# Side-chain recognition between a minibinder and a glycosyltransferase

The target was a glycosyltransferase from Kitasatospora herbaricolor.

Target sequence: MIRSLAVVVPARDEEELLGDCLDALRRAAAHPRVRALPVRVVVVADACVDGTAAVARRHGTDLLELSAGSVGAARAAGSRHAVRLALAARPGLTGRQVWLAHTDADSLVPPGWLAQQLAHAAAGWHAVVGTVRVADWSGHPDGTARAVRPRNPRHGHPAGQTVDP

Starting minibinder: MIFNYGGYGNGHIINAIVTKIEDDEPEILLSVKIPYETKEEARELFEEIKEEVKKASPGYDTSKMPLVFFEEWQ

Here is the predicted structure of the unmutated complex.
Amino acid sequence: MIRSLAVVVPARDEEELLGDCLDALRRAAAHPRVRALPVRVVVVADACVDGTAAVARRHGTDLLELSAGSVGAARAAGSRHAVRLALAARPGLTGRQVWLAHTDADSLVPPGWLAQQLAHAAAGWHAVVGTVRVADWSGHPDGTARAVRPRNPRHGHPAGQTVDP
Amino acid sequence: MIFNYGGYGNGHIINAIVTKIEDDEPEILLSVKIPYETKEEARELFEEIKEEVKKASPGYDTSKMPLVFFEEWQ
């Protein structure tokens, strides 16, 4: 039974996009099927030279600052940190009761994103591989793609496509 | 399996970050982003993803790992 959620968000110089990413995660954590569980968001500020870390602090997330050299290493460090924090916060919690979710600082998760993962965990699935819609690889000023939101992501968003076995 | 992210404009990506936690220690078994155009293509790519997870952790039961299409909503 999952009793704690952790979300790992690696970020390198994402001061312009991270705020919207974290707002979307806050909405996903507020979902009625999720809000009864602790949700910990860990931003991994990897070799940042801009205001990325300040954005994370302003949003009240946990923050890990490092120079990992790759997004994979940043995720690994963030995952270890997130599990460590979850276990420390709750005596008797084990790693089997922690769900690790991953997204990127330039991505906007739908409001049902964590609820859908919890539903799969409750049904006996051990991991979920998911998709993201990327808004525009060529149209953004920094050349970085964002998750596509058919509606404004700051106004909330119903869950995306559900299971299709 | 590395894709050039430019070119197609549909912007759909499988974001495959597979983690296992044993003895309270997380391990990332796979971390890849793979663009796709159709759900059929995504399902084919997902079979390759499962094979890569098995290589990284031969005892991992990939039959317990679904592909979920998370959609962005208004």

All structures were computed, and the effects on binding are estimates that have not been tested by experiment.

## The second strand and the surrounding surface

The first mutant, P26Q, was predicted to be damaging. In the binder's second strand, P26 had rested against the target's helical residues S79, R80 and V83, but with glutamine no reliable binding arrangement emerged. The compact, rigid ring may have suited this surface better than a flexible polar chain.

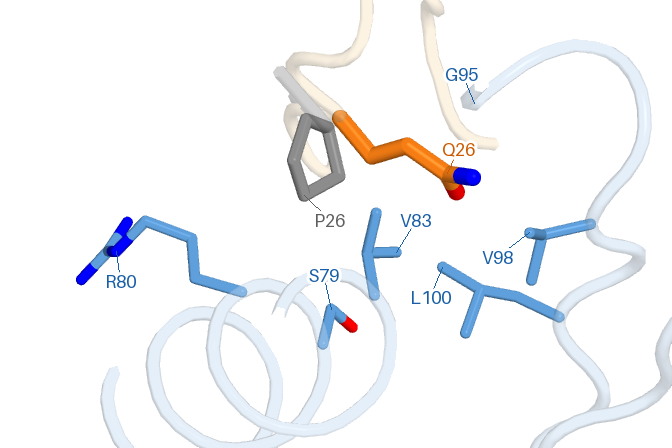
P26Q near target S79, R80 and V83, with the old side chain in gray, the new one in orange and target residues in blue. These views use one predicted model apiece and draw its polar contacts as dashes; only those that persist from model to model count as bonds in the text.

F70P, in a binder loop, was predicted to be tolerated. Phenylalanine had touched target W113, Q116, Q117, V128 and G130 and made a backbone hydrogen bond to T131, whereas proline merely lay against T131. As the binder resettled, its V68 and E72 gained hydrogen bonds to target T131 and Q116, perhaps compensating. The starting design remained the baseline.

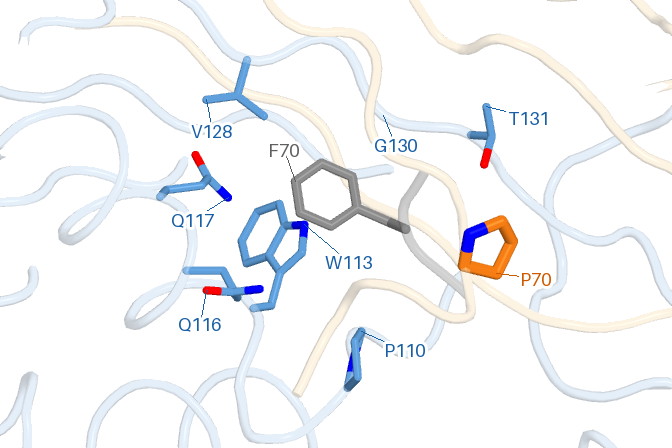
F70P with target W113, Q116, Q117 and T131.

Reversing a charge in the binder's helix with R43E was expected to leave affinity about the same. Neither side chain kept a lasting contact with the target, which probably explained the indifference.

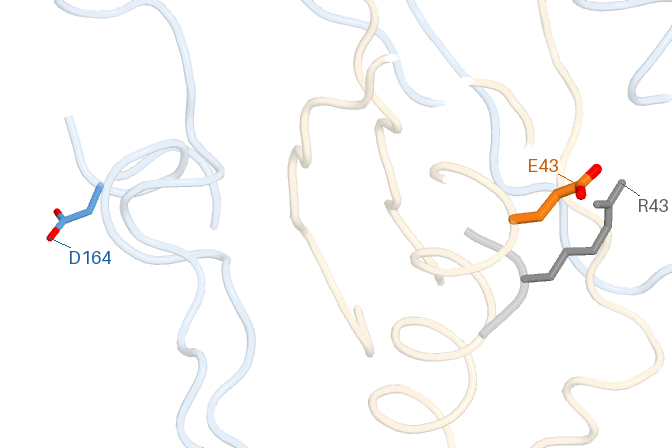
R43E shown with target D164.

N15H, in the first strand, was also predicted to be tolerated. Both residues hydrogen-bonded to target G130 through the backbone, an interaction that needs no particular side chain. New contacts elsewhere, including binder H12 against target R133, brought no net benefit, and asparagine stayed.

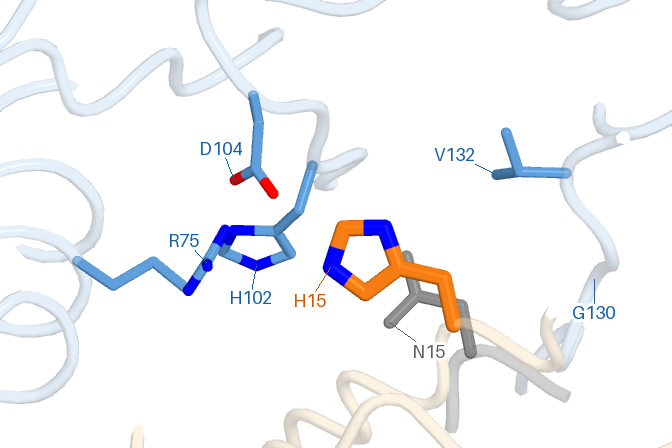
N15H among target H102, D104 and G130.

The substitution E25P was expected to reduce affinity. Binder E25 had only grazed target R80, yet the mutant could not be placed on the target with confidence. Proline lacks an amide hydrogen and restricts the backbone, so it may have distorted the second strand.

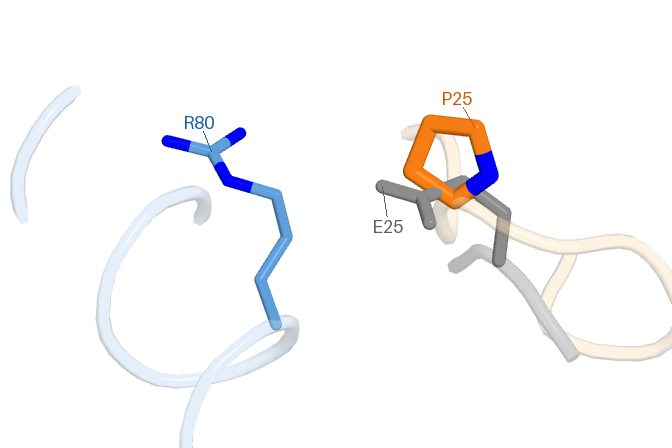
E25P, overlaid on the earlier design's pose, beside target R80.

Farther along that strand, S31D was predicted to be advantageous. The serine's hydrogen bond to target R75 became a salt bridge. A carboxylate complements both the charge and the hydrogen-bond donors of arginine, which plausibly accounted for the gain. This mutant became the baseline.

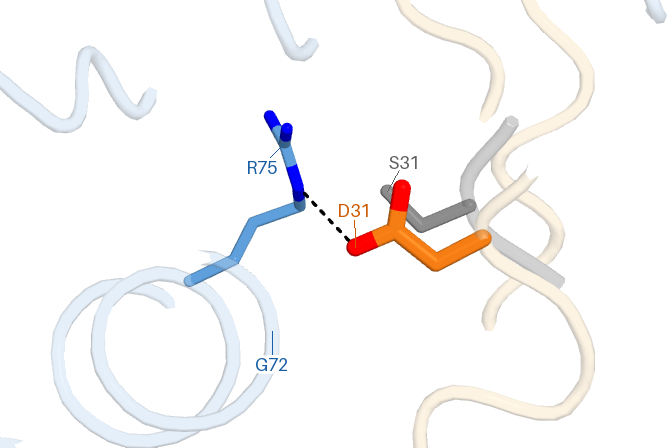
S31D with target G72 and R75.

## The loops and the first two strands

E71L was predicted to be tolerated. The loop glutamate had scarcely reached target R133 and R149, while leucine settled against R133 and binder E72 gained a backbone hydrogen bond to the same arginine. These additions gave no clear advantage, and the substitution was not kept.

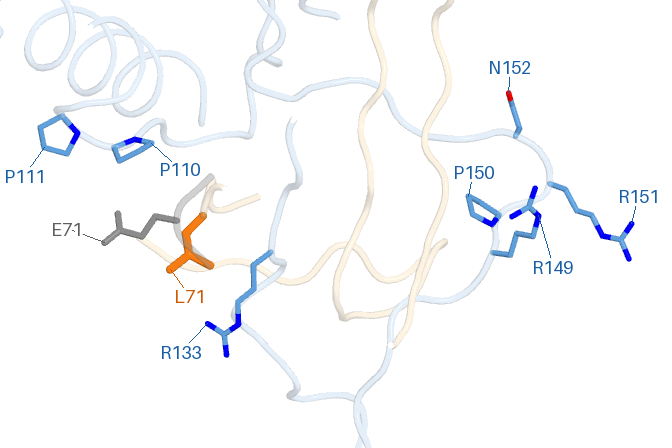
E71L near target R133 and R149.

Little change in affinity was expected from I21T. In the binder's first strand, isoleucine had touched target G95 and L100, and the smaller, more polar threonine reached only G95. The nonpolar contact with L100 thus appeared dispensable, although the baseline retained isoleucine.

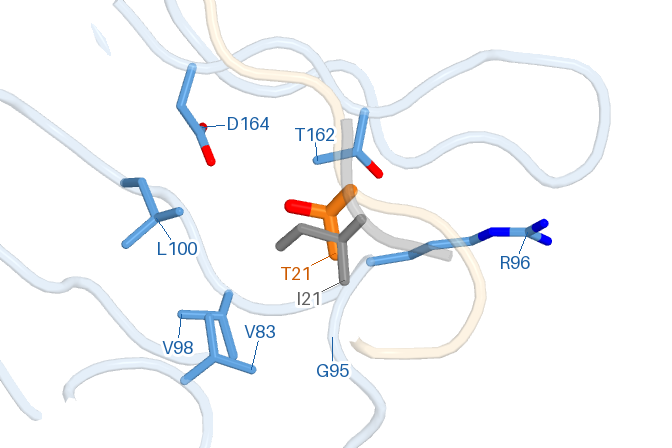
I21T with target G95 and L100.

The loop mutant K64H was likewise predicted to be tolerated. Histidine preserved the side-chain contact and backbone hydrogen bond with target H126, lost the backbone bond to A127, and added contact with W125. The exchange seemed roughly even, and lysine remained.

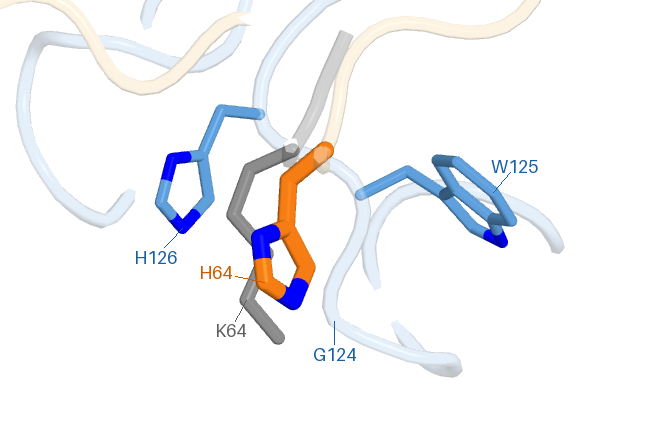
K64H beside target W125 and H126.

N10D, in the loop before the first strand, was expected to enhance affinity. Aspartate kept the asparagine's hydrogen bond to the backbone of target D136 but no longer nestled against that residue. Local chemistry did not explain the gain, since two acids were now neighbors. The binder also moved: its Y36 gained a hydrogen bond to target T131, and its F70 left W113 and G130 for V132 and R133. N10D joined S31D in the baseline.

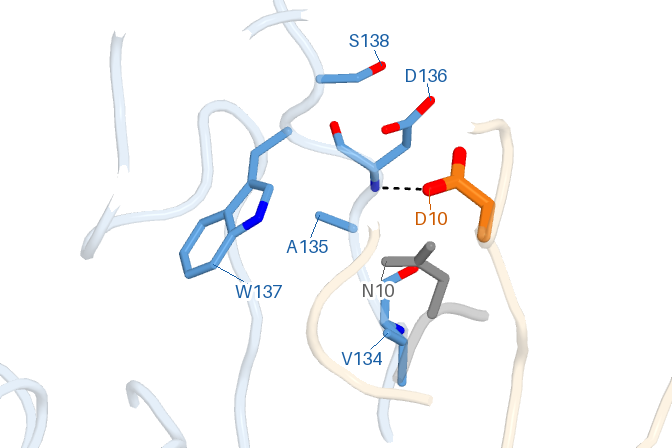
N10D near target V134, D136 and W137.

On this baseline, N15H was predicted to be damaging. The backbone bond to target G130 survived, and binder K64 gained contact with target W125, so the contacts offered no clear cause. The contrast with the earlier N15H mutant suggested that tolerance of a ring here depended on how the rest of the binder sat.

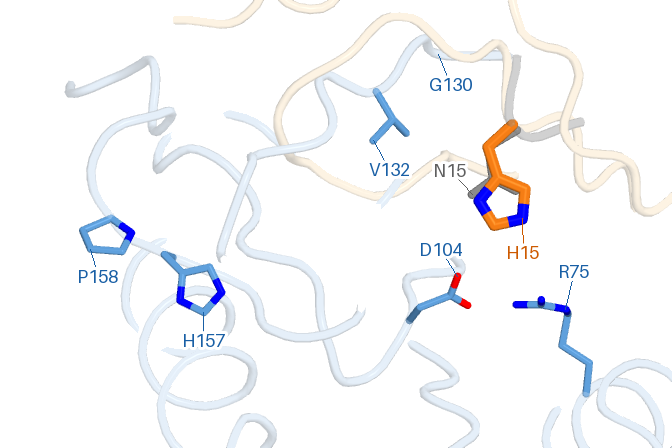
N15H with target R75, D104 and G130.

Shortening a first-strand side chain with I17V was predicted to be tolerated. Valine, like isoleucine, lay against target R75 and H102, so the extra carbon was apparently unnecessary. Binder W73 gained contact with target Q117 and V128, but the baseline was unchanged.

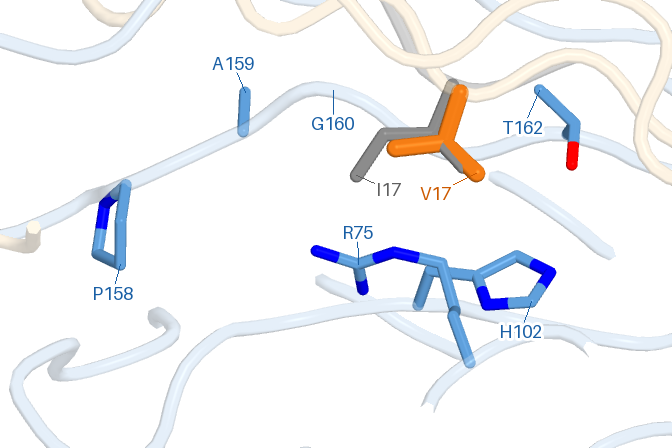
I17V beside target R75 and H102.

Affinity was expected to fall with I28F. Isoleucine in the second strand had covered target R75 and A76, and phenylalanine extended to S79 and H102 as well. However, binder D31 no longer lay snugly against R75. The larger ring may have bought its extra contacts by disturbing the fit around that arginine.

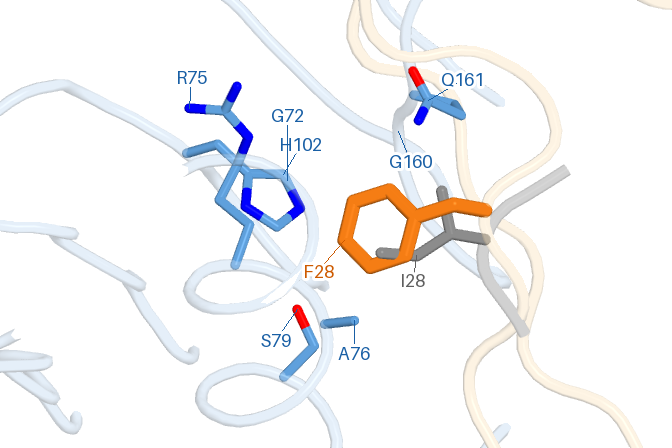
I28F among target R75, A76, S79 and H102.

## Around the target's A127–V134 strand

F46K, in the binder's helix, was predicted to be damaging. Phenylalanine had covered target V129, whereas lysine found no stable partner, and binder H12 and F70 lost contact with target R133 and T131, respectively. A charged side chain was probably a poor replacement for the nonpolar surface facing this valine.

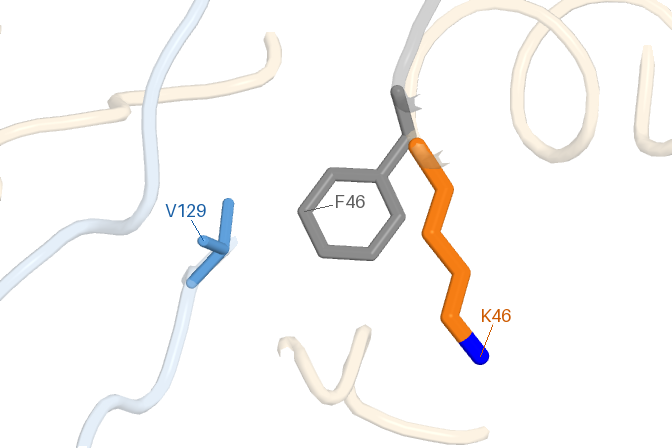
F46K opposite target V129.

The loop substitution Y60R was expected to reduce affinity. Tyrosine had both leaned on target T162 and hydrogen-bonded to it, while arginine only brushed H126 and A127. Giving up a well-seated ring and its hydroxyl for these glancing contacts likely caused the decline.

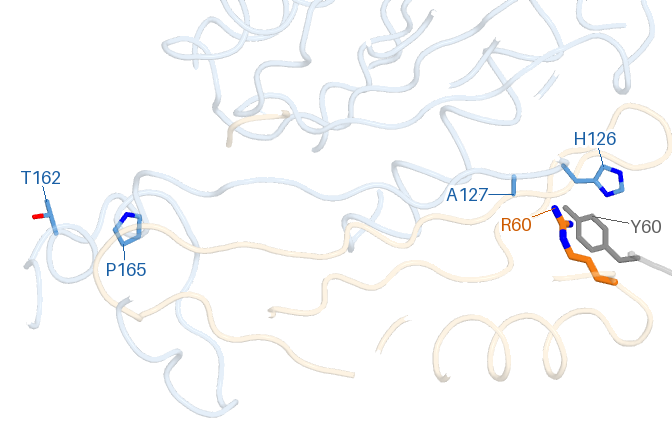
Y60R with target H126, A127 and T162.

N15F was predicted to be severely damaging. The first-strand backbone still bonded to target G130, and the ring added contacts with H102, T103 and D104, but binder F70 came away from target T131 and V132. Together with the histidine mutants, this suggested limited room for bulk, particularly a hydrophobic ring beside the charged D104.

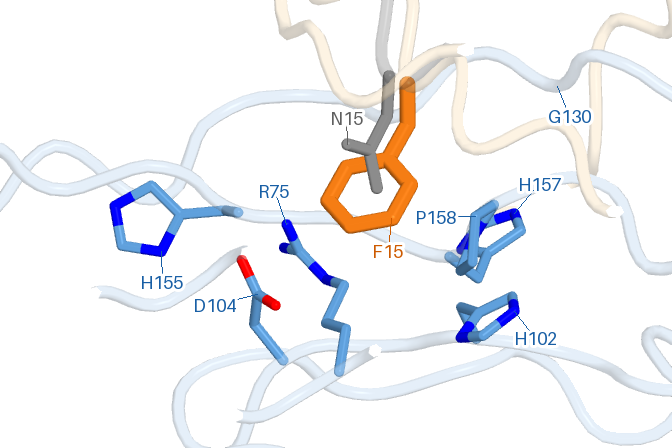
N15F near target H102, D104 and G130.

In the binder's third strand, V68N was expected to lower affinity. Asparagine kept the contact with target V128 and the backbone bonds to V129 and T131, and even added a hydrogen bond to H120, although binder F70 lost its side-chain contact with T131. The new bond may not have repaid the cost of burying an amide and losing valine's preference for strands.

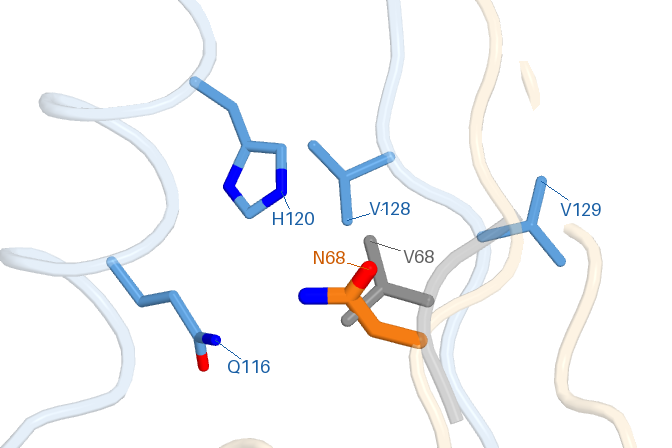
V68N with target H120, V128 and V129.

A large reduction in affinity was expected for F70K. In the baseline, this loop phenylalanine lay across target T131, V132 and R133. Lysine retained the backbone bond to T131 but otherwise touched only R133, and binder Y36 lost its hydrogen bond to T131. Since proline had been tolerated on the starting design, the trouble may have been a positive charge near R133 more than the missing aromatic ring.

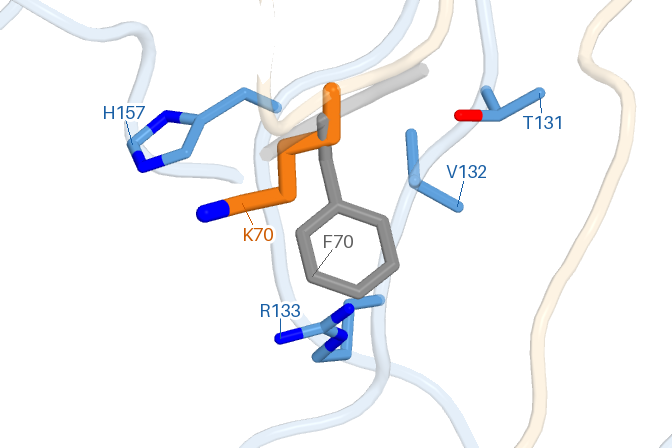
F70K beside target T131, V132 and R133.

P66V, in the third strand, was predicted to be advantageous. Valine kept the proline's contacts with target W125 and V128 and its backbone bond to V129, while adding contact with H120 and a backbone bond to A127. Binder V68 also regained target H120, though binder M65 left target V129. Unlike proline, valine has an amide hydrogen to donate, which probably extended the pairing between the strands. The substitution was carried forward.

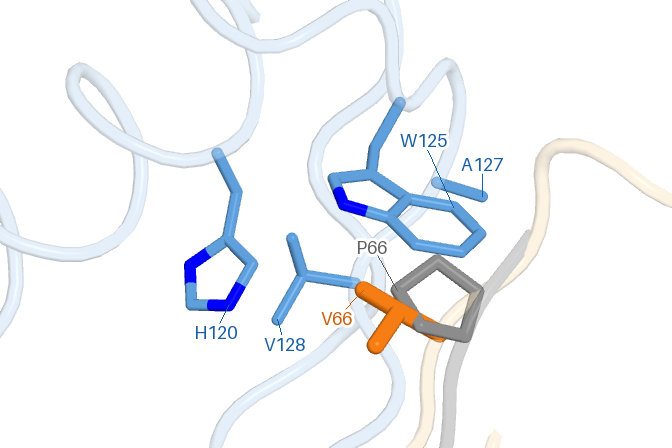
P66V among target H120, W125, A127 and V128.

## The interface as a whole

The best design combined N10D, S31D and P66V. Its interface was modeled with confidence, and it was predicted to bind far better than the starting design.

Final minibinder: MIFNYGGYGDGHIINAIVTKIEDDEPEILLDVKIPYETKEEARELFEEIKEEVKKASPGYDTSKMVLVFFEEWQ

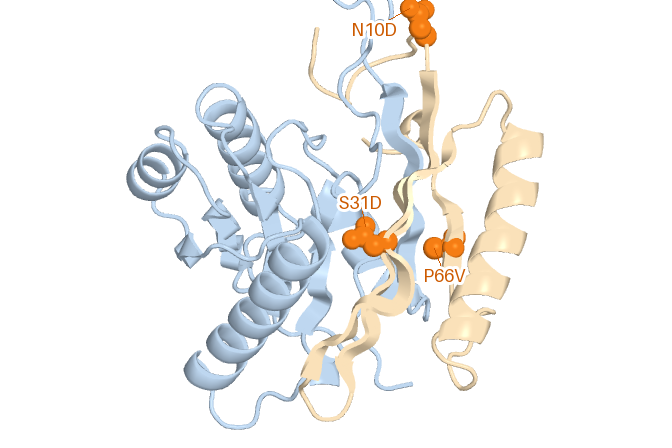
The final complex, with the target in pale blue, the binder in pale orange and the side chains that differ from the start as orange spheres.

The predictions favored a binder that paired its backbone with the target's H126–V134 segment, through binder G11, I13 and N15 in the first strand and K64, V66 and V68 in and just before the third. Valine suited binder positions 66 and 68, facing target H120 and V128. Phenylalanine suited position 46, over target V129, and a nonpolar residue suited position 70, by target T131. Tyrosine was preferred to arginine at binder position 60.

Around target R75, the models favored an acid at binder position 31 and aliphatic side chains of modest size at 17 and 28, with proline at 26 against the target's helix. Aspartate was preferred at binder position 10, despite its proximity to target D136 and for no evident local reason. Binder positions 21, 43, 64 and 71 accepted the substitutions tried without benefit.

The predictions argued against bulky rings at binder positions 15 and 28, lysine at 46 or 70, polar amides at 26 or 68, and proline at 25. Additional contacts were no guarantee of higher predicted affinity, which tended to improve with a matched charge or better backbone pairing and to suffer when a side chain unsettled the fit elsewhere.